# Designing a minibinder against a MoaD/ThiS family protein

The target is a MoaD/ThiS family protein from Chloroflexota.

Target sequence: MKVSVEFYGQSRIISGTASIDLEIFEEPEISSNVLCRYLVEKLPALLDTVISCDTDMVLPSYMCNLNGYSFVGQNFKVSNGDTVLVIPSQSGG

Starting binder: LEEMARELIRLYNEVKRRAPPGEFDEALAGVRQLYRFYKASTSEDYKRMYLEIGIRAVQKLLKLLN

Modelled complex:
């Protein structure tokens, strides 16, 4: 399957790119935890700056949006053709 | 930025008016969250970012309705 991840705000600077395309073979759907592991493998700078190594989840400083119109929690699924937006949160909490 | 915010509100209302009840509730809630972030941000760059993402989202929803 193919998934795109777009980085906004500070995560764009940290990752060094506005987006990355991932090709994940033999899987029609993956969990957000698996997606995060692939992202850290491809972009090590994300570890503990955008993505927690302890939880394999995006840090509270960021929110995930699926396909540009669906905010998802820290646990979600992605399928072929999905785009995940990593957007900075305005709330400090 | 105000022109973009006005456009987002216009498109949001158009989606809400045209969509079957309950059809896009989660997506529309997401757009409302982006608008709240736009209003809360002190960064012009972040304000623009939130509005651009929101406008793109409502445009996609309108395409699904056509």
């Amino acid at each position: 399957m193919k998934v795109s991840v777009e980085f906004y705000g500070q995560s764009r600077i940290i990752s060094g790119t506005a987006s990355i395309d991932l090709e994940i073979f033999e899987e029609p759907e993956i969990s957000s935890n698996v997606l995060c592991r692939y992202l850290v493998e491809k972009l090590p700078a994300l570890l503990d700056t955008v993505i927690s190594c302890d939880t394999d989840m995006v840090l509270p400083s960021y929110m995930c949006n699926l396909n540009g119109y669906s905010f998802v929690g820290q646990n979600f699924k992605v399928s072929n053709g999905d785009t995940v937006l990593v957007i900075p949160s305005q709330s400090g909490g | 930025l105000e022109e973009m915010a006005r456009e987002l509100i216009r498109l949001y209302n158009e989606v809400k008016r045209r969509a079957p009840p309950g059809e896009f509730d989660e997506a529309l809630a997401g757009v409302r969250q982006l608008y709240r972030f736009y209003k809360a941000s002190t960064s012009e760059d972040y304000k623009r970012m939130y509005l651009e993402i929101g406008i793109r989202a409502v445009q996609k929803l309108l395409k699904l309705l056509n």

All structures and binding changes here are computational predictions, not measurements.

## Round 1: A27I+S41M+M49R

Binder A27 (helix 2) rests against target Y69, loop residue S41 grazes target Q90, and M49 (helix 3) meets target Y8 and P88. What happens when all three grow?

Result: The variant is predicted to bind worse, with no reliable placement to explain why. The starting design remains the reference.

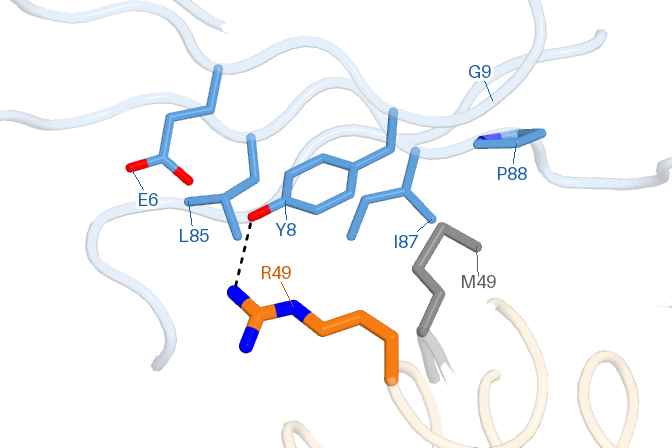
M49R near target Y8 and P88, with the old side chain gray, the new one orange and target residues blue. Each close-up shows one of several predicted models, with close polar atoms joined by dashes; the text counts only contacts that most of the models share.

## Round 2: Y50F+K60L

On helix 3, Y50 contacts target I87 and hydrogen-bonds to Q90 and the P88 backbone, while K60 lies against target Y69. How do less polar replacements fare?

Result: The calculation favors the pair, which becomes the reference. The binder shifts: F50 has no stable contact, L60 settles against target N67, G68, T83 and L85, and binder E52 forms a salt bridge with target R12. Burying leucine may outweigh the lost hydrogen bonds.

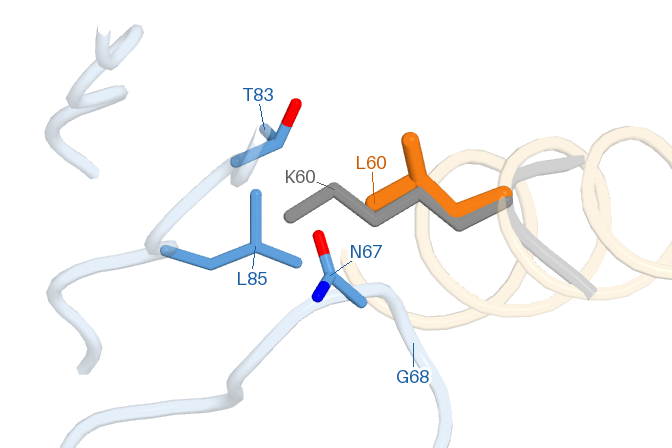
K60L by target N67, G68, T83 and L85, with the old binder overlaid on the new pose.

## Round 3: A57I

A57, on helix 3, only brushes target G68 and L85. What does a larger hydrophobic residue do?

Result: The design is predicted to bind far better and is the new reference. I57 reaches target N65, G68 and F71, probably filling space that alanine leaves empty.

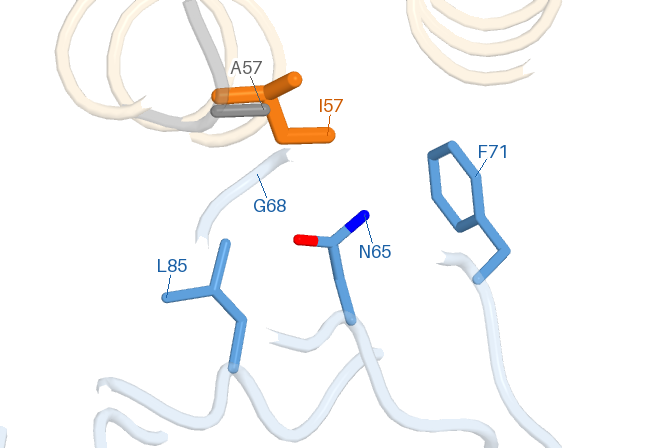
A57I among target N65, G68, F71 and L85.

## Round 4: L1D+A5V+L34Y

Neither L1 at the N-terminus, A5 on helix 1 nor L34 on helix 2 holds a lasting target contact. Does changing them matter?

Result: The set is favored by the calculation and carried forward. Only Y34 reaches the target, at F71 and I87. Its ring is a plausible cause, though it is not tested alone.

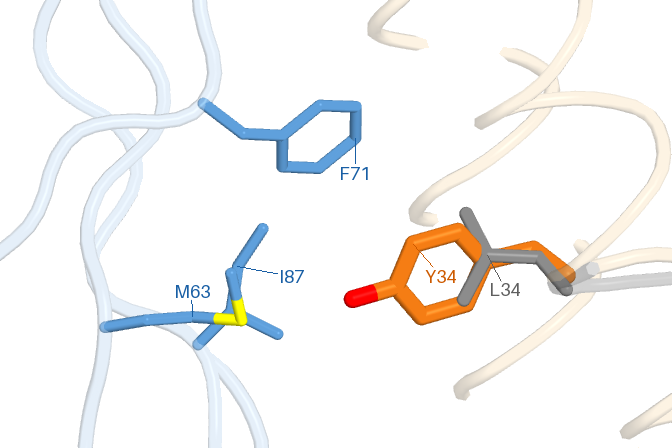
L34Y near target M63, F71 and I87.

## Round 5: R56K

R56, on helix 3, lies against target E6 and L85 and forms a salt bridge with E6. Is lysine equivalent?

Result: Lysine is predicted to bind worse, so R56 stays. The same contacts persist and do not explain the loss, though arginine's broad, flat tip may pair better with glutamate.

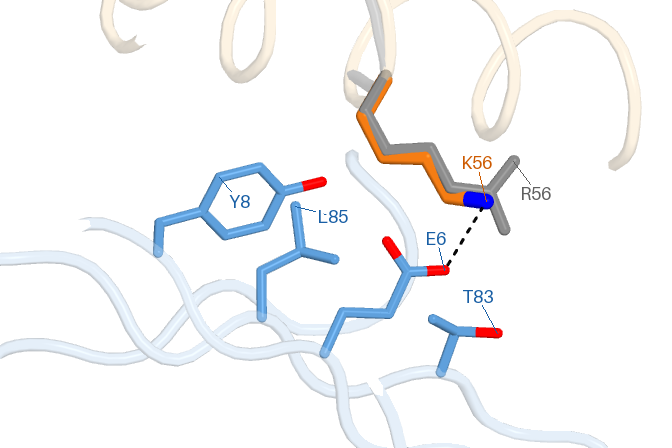
R56K near target E6 and L85.

## Round 6: E23M+L60V+L64F

E23 (helix 2) hydrogen-bonds to target Y69, which L64 (helix 3) also touches. L60 covers target N67, G68, T83 and L85. What follows from replacing them?

Result: The calculation strongly disfavors the set, and the reference stands. F64 adds target N67, but M23 loses the hydrogen bond and V60 loses T83 and L85, perhaps because valine is too short.

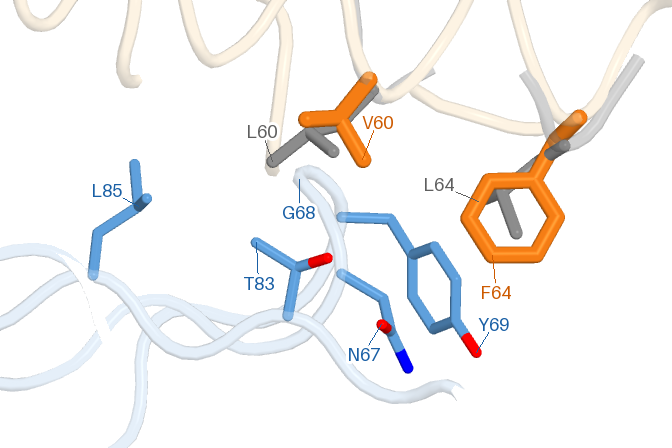
L60V+L64F near target N67, G68, Y69, T83 and L85.

## Round 7: F24Y+A27T+L61M

F24 and A27 (helix 2) and L61 (helix 3) surround target Y69, with L61 also meeting G68. How do added hydroxyls and a flexible methionine fare?

Result: The variant is predicted to bind far worse and is dropped. Y24 keeps its contact, and T27 adds target F71 and a hydrogen bond to the Y69 backbone, but M61 loses Y69. Poorer nonpolar cover of that ring may be responsible.

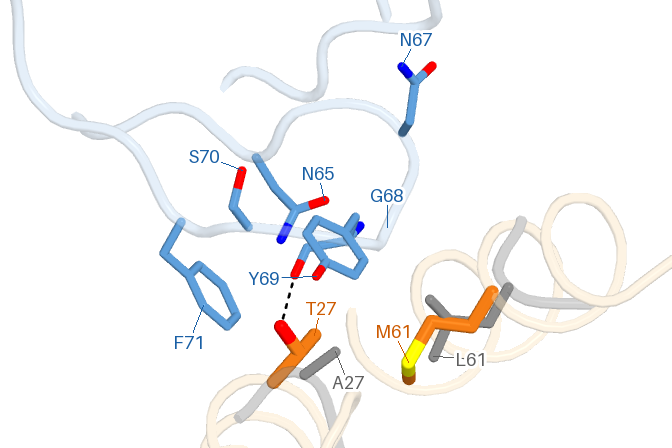
A27T+L61M near target G68, Y69 and F71.

## Round 8: Y34M+M49E+I57M

Y34 touches target F71 and I87, M49 touches Y8 and P88, and I57 touches G68 and F71. What do two methionines and a glutamate change?

Result: The calculation disfavors them, leaving the reference unchanged. M57 keeps its partners, while M34 loses I87. E49 trades its contacts for a salt bridge with target R12 and a hydrogen bond to the G9 backbone, which may not repay the lost hydrophobic burial.

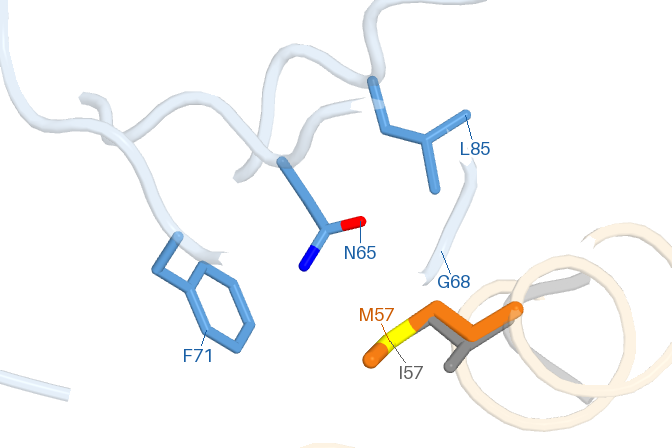
I57M among target N65, G68, F71 and L85.

## Round 9: G30Y+I57M

G30, on helix 2, skims target F71, while I57 contacts G68 and F71. What happens with tyrosine and methionine here?

Result: This pair is predicted to bind better and becomes the reference. Y30 lies against F71, M57 keeps only G68, and binder L64 gains target N67. The new ring may take over covering F71, but the two mutations cannot be credited separately.

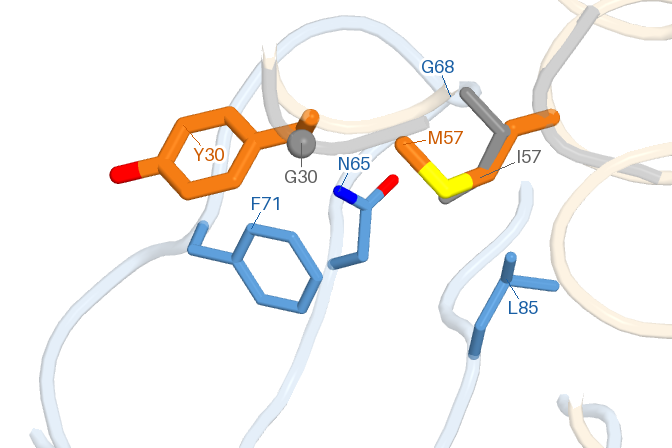
I57M+G30Y near target G68 and F71.

## Round 10: L60K

L60 sits against target N67, G68, T83 and L85. What does restoring the original lysine do?

Result: Lysine is strongly disfavored by the calculation, so L60 stays. K60 hydrogen-bonds to T83 but loses G68 and L85, and binder R56 also loses L85. This patch seems to prefer a nonpolar side chain, supporting a role for leucine in round 2.

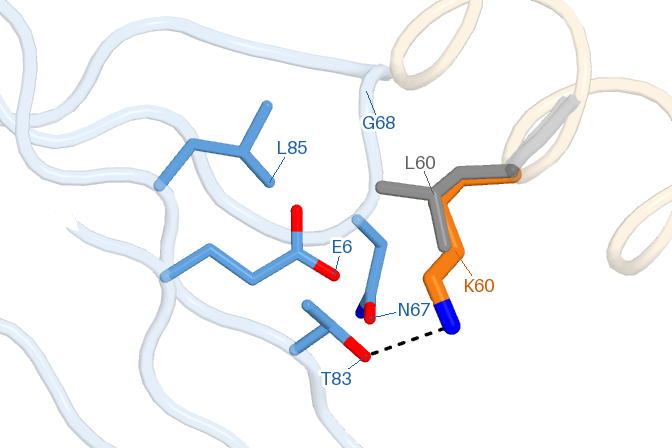
L60K near target N67, G68, T83 and L85.

## Round 11: Y30R+R56Y+K63V

Y30 contacts target F71, R56 engages E6 and L85, and K63 (helix 3) grazes G81 and T83. What if the positive charges are rearranged?

Result: The design is predicted to bind far worse and is discarded. Its placement is too uncertain for contacts to explain this, although tyrosine cannot form the salt bridge with E6.

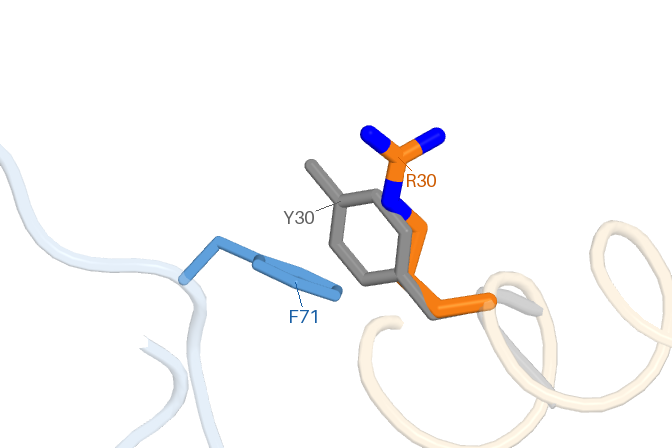
Y30R near target F71, with the variant overlaid on the earlier pose.

## Round 12: E52W+L60N

E52, on helix 3, pairs with target R12, and L60 covers the patch around target L85. How do tryptophan and asparagine compare?

Result: The calculation strongly disfavors them, and the reference holds. No dependable binding arrangement emerges. Removing a salt bridge and making position 60 polar could both contribute.

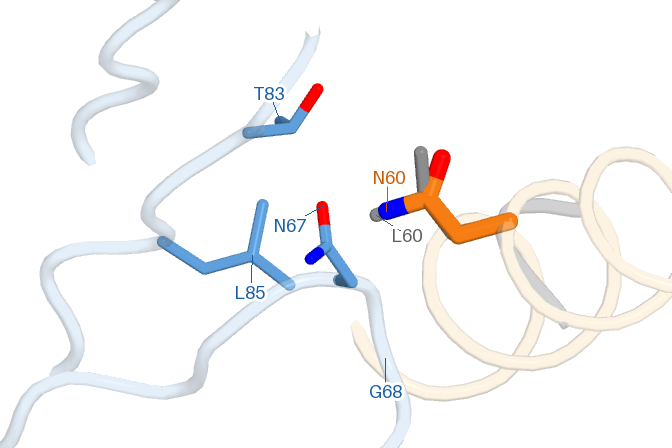
L60N near target N67, G68, T83 and L85, with the variant overlaid on the earlier pose.

## Round 13: Y34Q+F37I

On helix 2, Y34 touches target F71 and F37 touches target Q90. What happens without these rings?

Result: The variant is predicted to bind far worse and is not kept. Neither replacement holds a contact, and binder F50 loses Q90, although Y30 gains target M63. The rings probably supply reach and surface that the replacements lack.

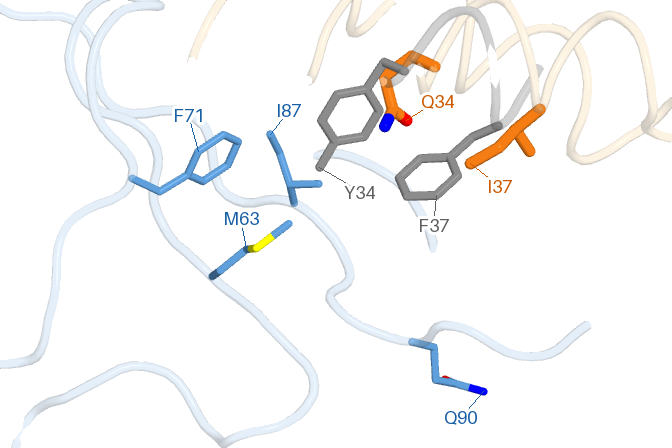
Y34Q+F37I near target F71 and Q90.

## Round 14: Y30S+Y34F+L61N

Y30 and Y34 share target F71, while L61 meets target G68 and Y69. What do serine, phenylalanine and asparagine bring?

Result: Predicted binding is about the same, and the reference is retained. S30 hardly reaches F71, F34 contacts F71 and I87, and N61 hydrogen-bonds to the backbone of target N67 and G68. These gains may offset the lost packing.

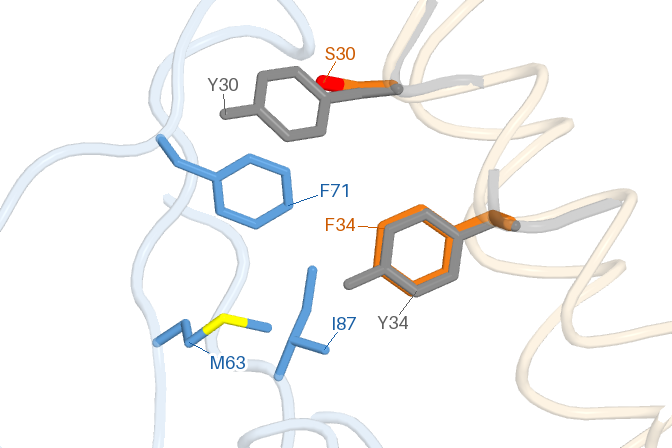
Y34F+Y30S near target M63, F71 and I87.

## Round 15: E23Q+F50L+L61A

E23 now only skims target Y69, F50 touches Q90, and L61 lies against G68 and Y69. What comes of one neutralized charge and two smaller side chains?

Result: The set is strongly disfavored by the calculation and set aside. Q23 changes little, L50 loses Q90, and A61 merely brushes target N67. Unlike asparagine, alanine offers no side-chain hydrogen bonds to compensate for lost packing.

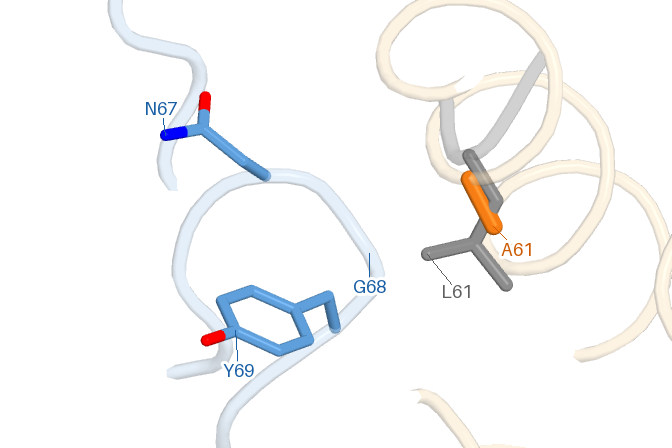
L61A near target N67, G68 and Y69.

## Round 16: Y34W+M49T+R56N

Y34 contacts target F71, M49 meets Y8 and P88, and R56 engages E6 and L85. How does enlarging the first and shortening the others play out?

Result: The design is predicted to bind far worse, so the reference stays. With no trustworthy placement, the cause is unclear, though N56 lacks the charge to pair with E6.

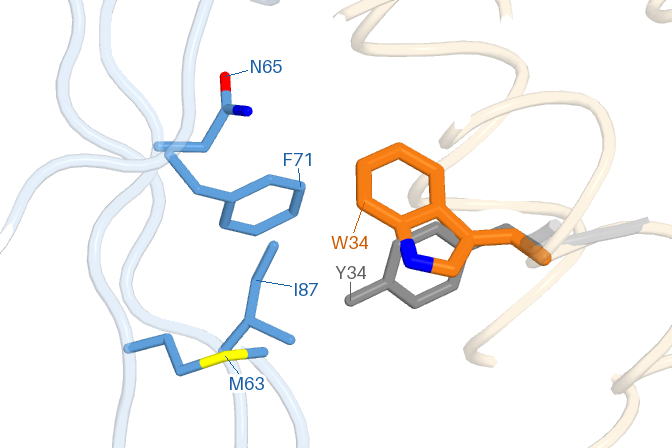
Y34W near target F71 and I87, with the variant overlaid on the earlier pose.

## Round 17: A27M+Y34L

A27 rests against target Y69 and Y34 against F71. What happens when bulk moves from position 34 to 27?

Result: The calculation disfavors the pair, which is dropped. M27 spans target G68, Y69 and F71, but L34 holds no contact, and binder F37 and F50 lose target Q90. As in round 4, leucine seems a poorer fit than tyrosine.

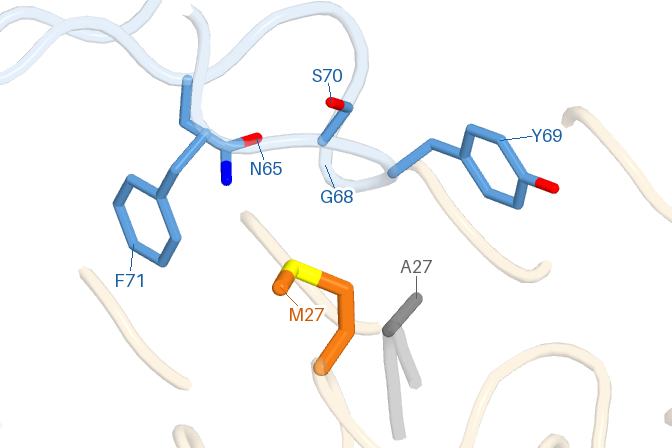
A27M near target G68, Y69 and F71.

## The final design

The round 9 design is the best overall and is predicted to bind far better than the start, with a confidently modelled interface. It carries L1D+A5V+G30Y+L34Y+Y50F+A57M+K60L.

Final binder: DEEMVRELIRLYNEVKRRAPPGEFDEALAYVRQYYRFYKASTSEDYKRMFLEIGIRMVQLLLKLLN

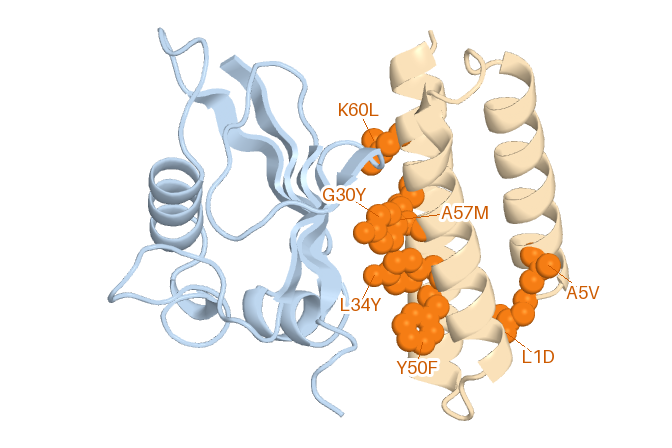
The final complex, with the target pale blue, the binder pale orange and side chains that differ from the start as orange spheres.

## What this target wants

The predictions favor a largely hydrophobic face on binder helices 2 and 3. Single mutations give the clearest guidance: leucine over lysine at 60, against target N67, G68, T83 and L85; isoleucine over alanine at 57, beside target G68, where methionine also serves; and arginine over lysine at 56, paired with target E6.

Combined mutations suggest tyrosine or phenylalanine at 34 against target F71, with a ring at 30 possibly helpful but replaceable. Binder F24, A27, L61 and L64 enclose target Y69, though asparagine at 61 may substitute through backbone hydrogen bonds. Binder M49 and I53 cover target Y8, F37 and F50 meet target Q90, and E52 pairs with target R12.

The predictions argue against short or polar residues at 60, nonaromatic residues at 34, and giving up R56. They also warn against assuming that a new hydrogen bond or salt bridge will repay lost hydrophobic contact.